An aspartate sits near the end of the target's last helix, with a patch of valine and isoleucine close by. The target is a general secretion pathway protein-related protein from Actinomycetota, possibly a single domain of it, and the binder is an antibody Fv.

The target sequence: MTQEETKSYTVHHLKLAGRTDALFSDEALGLIHQVSRGLPRAVNNLARQALIATFANKSAIVDEKSARQAISEVDSE

The starting heavy and light chains: VH: EVQLVQSGAEVKKPGASVKVSCKASGYLFLISDFHWVRQAPGQGLEWIGGIIASNGKTFYRRKFQGRVTMTADTSTSTVYMELSSLRSEDTAVYYCARKKLIYRTLAYWGQGTLVTVSS VL: DVQVTQSPSSLSASVGDRVTITCRSSESLLNSKGVDLLSWYLHKPGKAPQLLIYEASNRASGVPDRFSGSGSGTDFTLTISSLQPEDFATYYCQQSLTDLWTFGQGTKVEIK

Folding the sequences together gives this model.
């Protein structure tokens, strides 16, 4: 997937999972796209992990910090 | 825990080829880059090359160009390094390593494969 | 190709000593985002190399805080603030600025 397709896919998938108010910064989406190589299964896993990190940090938006934290979790497993 | 499992030790004669395997985790495989590093007895670490698993693109140190081939098999989550026209100085421990996902560094290493080239 | 050269080639030290190893690159390792693409590794015979430091100063997961990296551009330093028995090993710097990576020749840290 392209970077724009990754953004659209992530937003759409989260809406289907009932996460309609979740927002990702452009920096976070860019990192998720780069690391996932645009592969949908990797995008979904990274986005879900980034949401978990965002909740743990009590942040209103999935930012670059949360995306990096998610990537670190996936990388170590 | 990430684990890279390499094939067993090999003994080869000069002029032969060797193919070393490195098995990695499933879905991380497709988003990963893998590198091969060797250490000959009494020598330092030597980078051989790397491969982008998702598209098979390779980068080889000039010294090895023409003798090394790296491949990735997504169905088995395995990368391979084949070194041809072996010489005694190719005797070494060969390591595979996986790059950290967003950093240009080698954080995860296989156990190493001893390749001995002798007459 | 980008070359990296370590100094010293070897050193002898006692437990508790402060150890400093330098790495010099033939060209700047600072990328367009202001990040120095230099890593440090520890290697013991019979074991796989272990990442210590990446991007010049970031400690890898599980690496004790007695290890620190500093420097920028062409000159880099690995410091072990208080040498421990498990730190007797060979240390390597490694550049990853381009698609062709290179290791330094290594610095062997031996018990005095």
């Amino acid at each position: 997937m392209t970077q724009e397709e990754t953004k659209s896919y992530t937003v759409h998938h989260l809406k289907l999972a009932g996460r309609t108010d979740a927002l990702f910064s452009d920096e976070a989406l860019g990192l998720i796209h780069q690391v996932s190589r645009g592969l949908p299964r990797a995008v979904n896993n990274l986005a879900r992990q980034a949401l978990i990190a965002t909740f743990a940090n009590k942040s209103a938006i999935v930012d670059e910090k949360s995306a990096r934290q998610a990537i670190s979790e996936v990388d170590s497993e | 825990e990430v684990q890279l499992v390499q094939s067993g030790a090999e003994v080869k004669k000069p002029g032969a080829s060797v193919k070393v395997s490195c098995k990695a985790s499933g879905y991380l495989f497709l988003i990963s880059d893998f590198h091969w590093v060797r250490q000959a007895p009494g020598q330092g670490l030597e980078w051989i090359g790397g491969i982008i698993a998702s598209n098979g693109k390779t980068f080889y140190r000039r010294k090895f160009q023409g003798r090394v081939t790296m491949t990735a098999d997504t169905s088995t989550s395995t990368v391979y390094m084949e070194l041809s026209s072996l010489r005694s100085e190719d005797t070494a421990v060969y390591y595979c390593a996986r790059k950290k996902l967003i950093y240009r560094t080698l954080a995860y290493w296989g156990q190493g494969t001893l390749v001995t080239v002798s007459s | 190709d980008v070359q990296v050269t370590q100094s010293p080639s070897s050193l002898s030290a006692s437990v508790g000593d402060r150890v400093t190893i330098t790495c010099r690159s033939s060209e700047s390792l600072l990328n367009s985002k202001g990040v120095d693409l230099l890593s440090w590794y520890l290697h013991k015979p019979g074991k796989a190399p272990q990442l210590l430091i990446y991007e010049a100063s970031n400690r890898a997961s599980g690496v004790p805080d007695r290890f620190s990296g500093s420097g920028s551009g062409t000159d880099f330093t690995l410091t072990i603030s208080s040498l421990q028995p498990e730190d007797f090993a060979t240390y390597y710097c490694q550049q990853s600025l381009t698609d062709l990576w290179t290791f330094g020749q290594g610095t062997k840290v031996e018990i005095k």

All structures and outcomes here are computed predictions about the interface, not measurements. Numbering runs sequentially along each chain and follows no antibody scheme.

That aspartate is target D75, and at the start it meets heavy R98, L101 and Y108 in CDR-H3. From CDR-H1, heavy D33 forms a salt bridge with target R37. The light chain makes no steady contact.

Heavy Y27, in CDR-H1, rests against target N45 and hydrogen-bonds to it. Does Y27N weaken or strengthen the predicted association? It strengthens it, and this variant becomes the running best. The asparagine has no lasting contact with the target, so the contacts do not explain the gain.

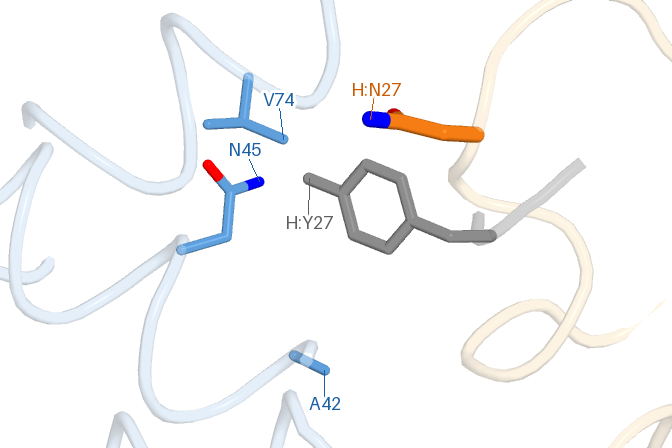
Heavy Y27N near target A42, N45 and V74, with the old side chain gray, the new one orange and target residues blue. Here and below, any dashes link polar atoms that lie close in one sampled model; some don't hold up in repeat predictions, and the text doesn't count them.

Heavy L101 lies against target V35, I71 and D75, and its backbone hydrogen-bonds to D75. Would L101R bind any differently from the running best? Yes, far more weakly, by prediction. No reliable pose emerges, probably because a long, charged side chain suits this greasy patch poorly.

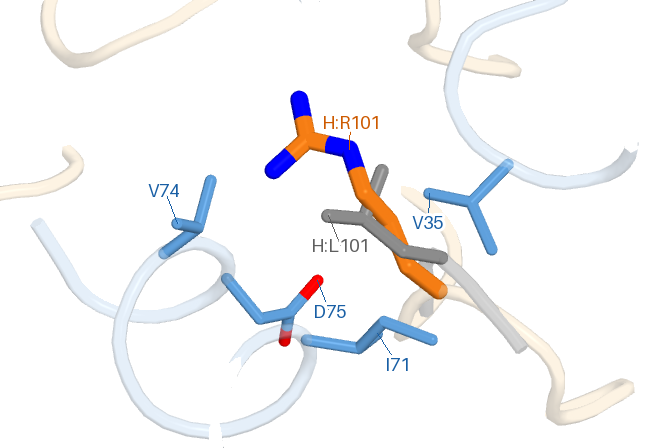
Heavy L101R with target V35, I71, V74 and D75.

Heavy S54, in CDR-H2, only grazes target R37. Is S54D beneficial, detrimental or neutral? Detrimental, in the model. The aspartate settles against target L39 without pairing with R37, while heavy L30 loses L39 and heavy I31 loses R37. The new charge seems to disturb its neighbors' packing.

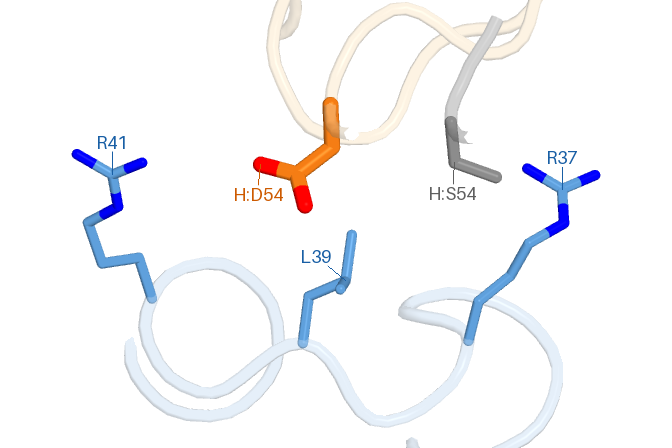
Heavy S54D with target R37, L39 and R41.

Heavy R98 forms a salt bridge with target D75 and hydrogen-bonds to its backbone. Is R98Y worth pursuing? No, it is predicted to bind far worse, with no dependable placement on the target. Tyrosine can donate a hydrogen bond, but likely cannot stand in for arginine's flexible reach and charged tip.

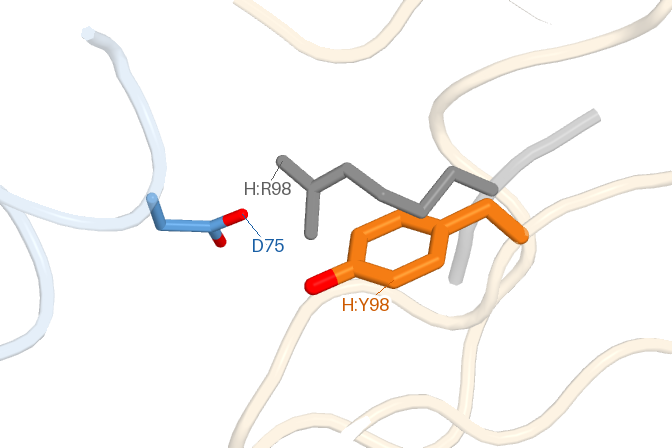
Heavy R98Y with target D75.

In the running best, heavy Y108 also leans on target D75, hydrogen-bonding to both its side chain and its backbone. Does replacing it along with heavy R98, as R98S+Y108L, strengthen or weaken the modelled association? It weakens it greatly, and the pose becomes uncertain. Lost polar bonds around D75 are a plausible cause, though the blame cannot be divided between the substitutions.

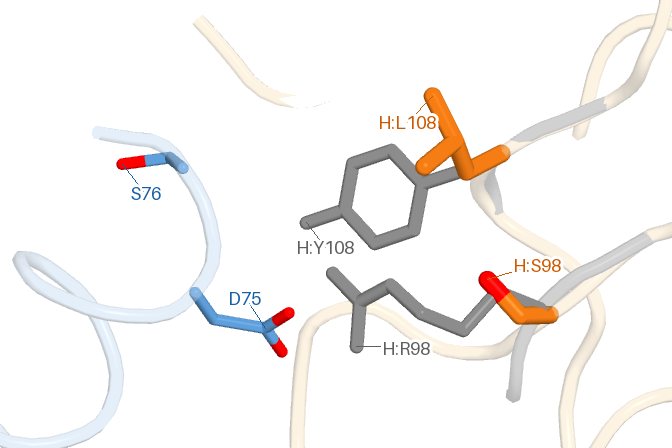
Heavy R98S+Y108L laid onto the earlier design's pose, with target D75 and S76.

Heavy L101D+Y108D puts acids in place of the leucine on target V35 and I71 and the tyrosine on target D75. Would binding differ? Yes, it is expected to be much weaker, and no convincing complex forms. Repulsion from D75 and lost nonpolar packing could both contribute.

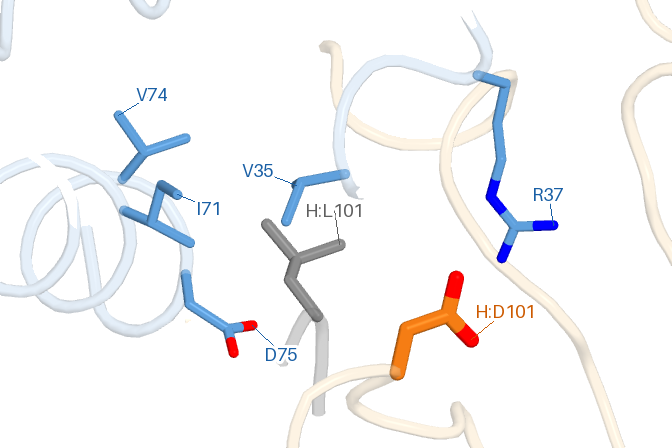
Heavy L101D laid onto the earlier design's pose, with target V35, R37, I71, V74 and D75.

Back in CDR-H1, heavy L28 sits against target V74. Does L28D help, hurt or make no difference? It hurts predicted binding. The aspartate hardly reaches V74, and a new salt bridge from heavy K100 to target D75 does not compensate. This suggests that position 28 is more useful as a hydrophobic contact.

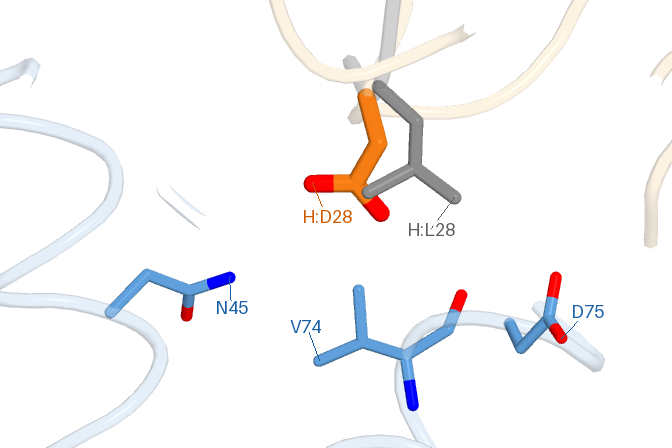
Heavy L28D with target N45, V74 and D75.

Heavy R98E reverses the charge of the arginine paired with target D75. Is this a variant to take further? No, its computed binding is far worse, and it has no trustworthy pose. Glutamate would be expected to repel D75, and it cannot donate arginine's hydrogen bond to the backbone.

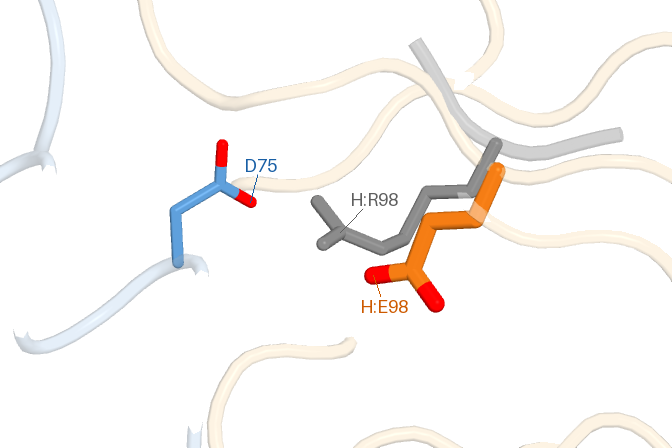
Heavy R98E with target D75.

Heavy I102, in CDR-H3, touches target R68 and I71 in the running best. Does I102S loosen or tighten the predicted association? It loosens it. The serine still meets I71, both it and heavy Y103 hydrogen-bond to R68, and heavy L28 picks up target D75. However, heavy L101 loses I71. The new polar bonds apparently do not repay the loss of hydrophobic bulk.

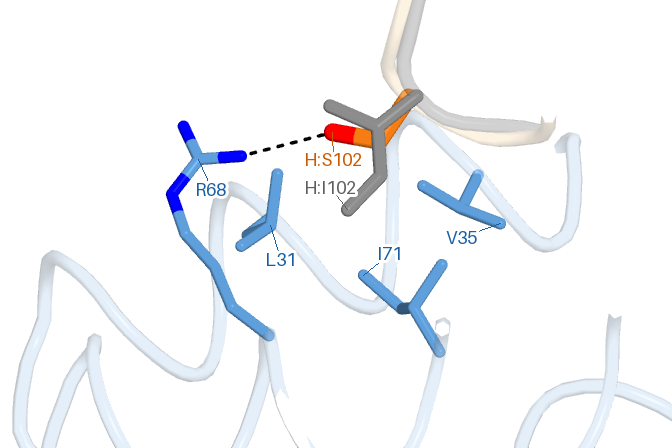
Heavy I102S with target L31, V35, R68 and I71.

Heavy I31, in CDR-H1, nestles against target S36 and R37. Would I31F change how the binder holds on? Yes, the modelled hold is far weaker, with no settled pose. Both residues are hydrophobic, so the likely trouble is a ring too large for the space.

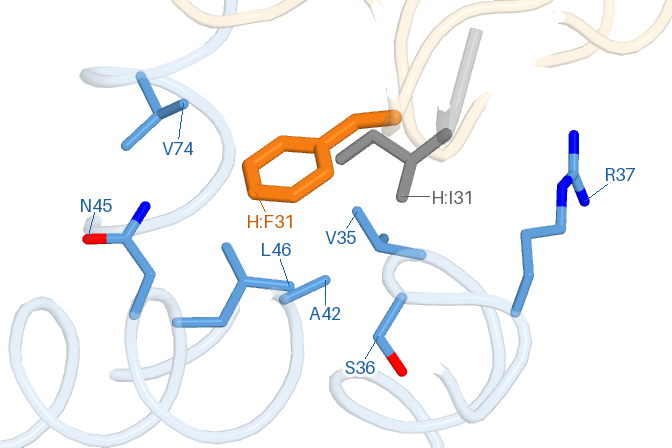
Heavy I31F with target V35, S36, R37, A42, N45, L46 and V74.

Heavy R98F puts a nonpolar ring where arginine bonds to target D75. Which label fits: beneficial, detrimental or neutral? Strongly detrimental, by prediction, and the binder cannot be placed with confidence. Tyrosine, glutamate and phenylalanine fare alike here, which points to a need for arginine's combination of length, positive charge and hydrogen-bond donors.

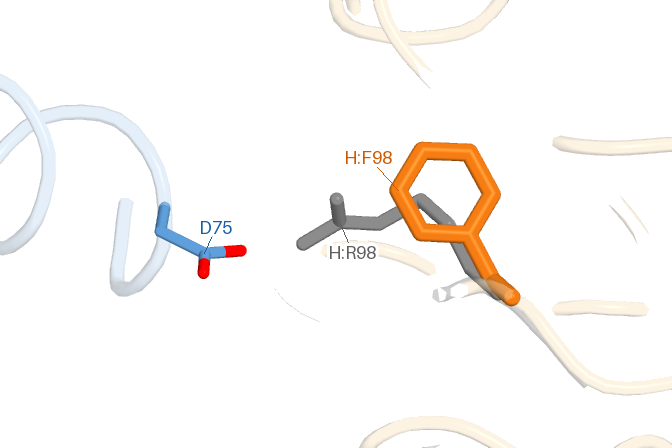
Heavy R98F with target D75.

Heavy L28 contacts target V74, while heavy K100, in CDR-H3, just brushes target D75. Does L28G+K100S merit pursuing? No, it is expected to bind far worse, and no clear pose results. Glycine removes a hydrophobic contact and may loosen the loop, while serine removes a positive charge near D75. Either or both could be responsible.

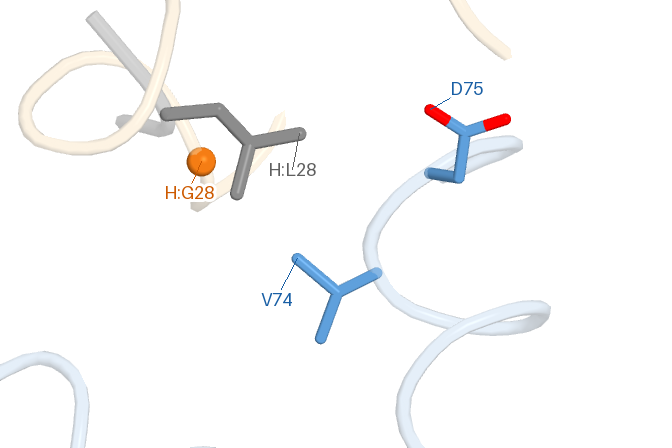
Heavy L28G with target V74 and D75.

Heavy K100H changes only that lysine at the fringe of target D75. Does it weaken or strengthen the computed association? It strengthens it, and K100H joins Y27N in the running best. The histidine fits against target S72 and D75 and hydrogen-bonds to D75, while heavy V2, in the framework, regains a contact with target S76 seen at the start. A compact polar ring may hold its place better than a flexible lysine.

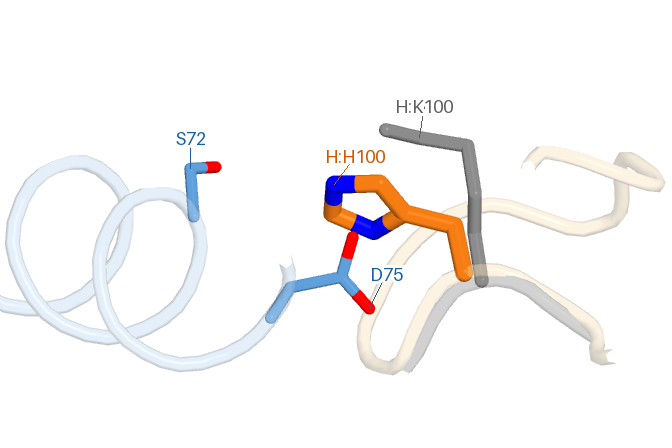
Heavy K100H with target S72 and D75.

Heavy H100F exchanges the histidine on target S72 and D75 for another aromatic residue. Would it bind differently from the running best? Yes, far more weakly in the prediction, which yields no reliable pose. Phenylalanine is larger and lacks histidine's hydrogen-bonding nitrogens, so a ring alone seems insufficient.

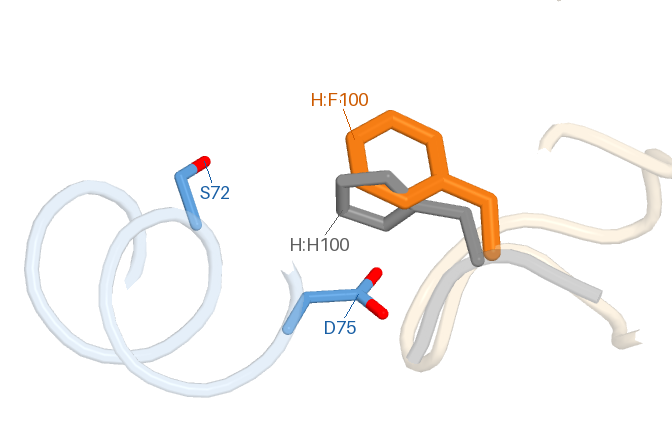
Heavy H100F with target S72 and D75.

Heavy I102L reshapes the side chain lying on target R68 and I71. Is it helpful, harmful or neutral? About neutral for predicted binding, so the running best stands. Leucine keeps those contacts and adds target L31, while heavy H100 loses target S72. Set beside the serine result, this suggests that hydrophobic bulk matters more here than exact branching.

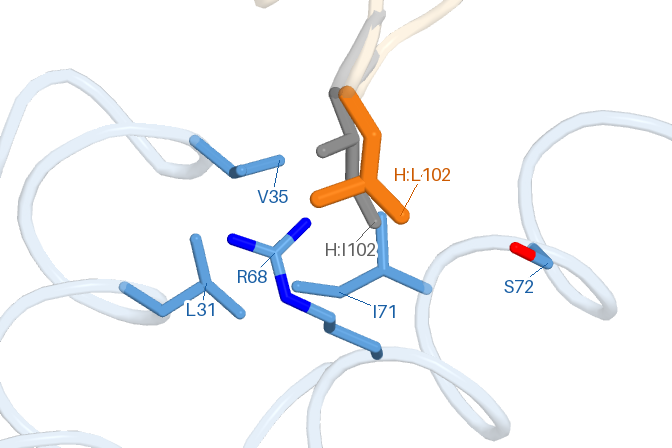
Heavy I102L with target L31, V35, R68, I71 and S72.

Heavy S32, in CDR-H1, scarcely meets target R37, and heavy I102 still lies on target R68 and I71. Is S32R+I102L worth pursuing? Yes, it is predicted to bind better, and both substitutions enter the running best. The arginine hydrogen-bonds to the backbone of target V74, and the leucine rests on target V35 and I71. Heavy L28 moves from V74 to target A42 and N45, heavy I31 trades R37 for A42, and heavy R98 loses its salt bridge to target D75 but keeps the backbone bond. Since I102L alone changes little, S32R probably drives the gain, though it may depend on the leucine.

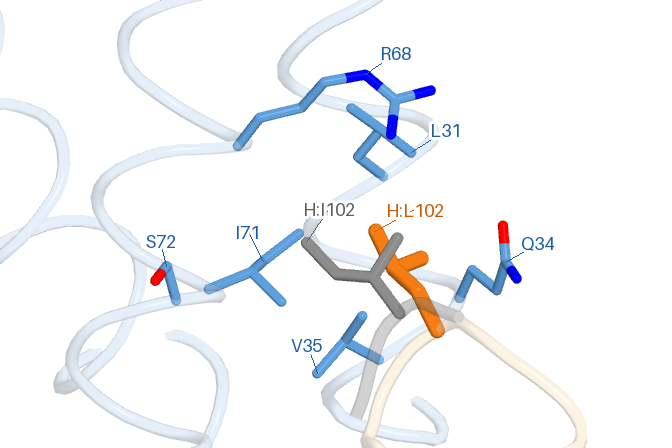
Heavy I102L with target L31, Q34, V35, R68, I71 and S72.

The best design overall is heavy Y27N+S32R+K100H+I102L, with the light chain unchanged. It has a confidently modelled interface and is predicted to bind far better than the start.

Its sequences: VH: EVQLVQSGAEVKKPGASVKVSCKASGNLFLIRDFHWVRQAPGQGLEWIGGIIASNGKTFYRRKFQGRVTMTADTSTSTVYMELSSLRSEDTAVYYCARKHLLYRTLAYWGQGTLVTVSS VL: DVQVTQSPSSLSASVGDRVTITCRSSESLLNSKGVDLLSWYLHKPGKAPQLLIYEASNRASGVPDRFSGSGSGTDFTLTISSLQPEDFATYYCQQSLTDLWTFGQGTKVEIK

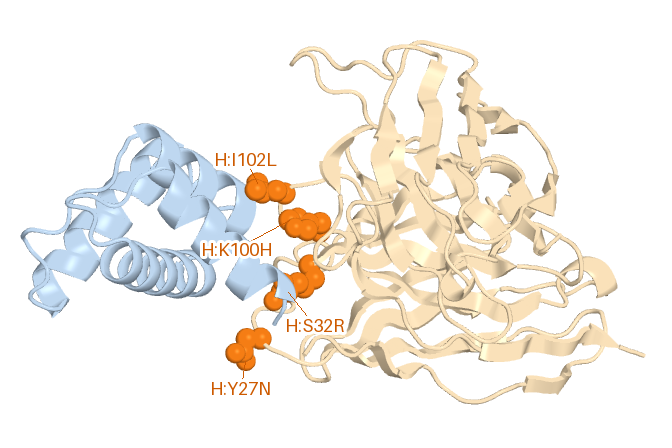
The whole final complex, with the target pale blue, the binder pale orange and side chains that differ from the start as orange spheres.

So what does this target want? The predictions favor hydrogen-bond donors around target D75: arginine at heavy 98, histidine at heavy 100 and tyrosine at heavy 108, although that tyrosine is never changed alone. In the best design, heavy R98 bonds to the backbone of target D75 and E77, so its value seems to go beyond a salt bridge. Arginine at heavy 32 extends this backbone bonding to target V74.

On target V35 and I71, the predictions favor aliphatic bulk, with leucine at heavy 101 and leucine or isoleucine at heavy 102. In CDR-H1 they favor leucine at heavy 28, isoleucine at heavy 31 and asparagine over tyrosine at heavy 27. They disfavor acids near target D75 or at heavy 54, charged or small polar residues on the hydrophobic patch, aromatic rings at heavy 31 and 98, and a nonpolar ring at heavy 100.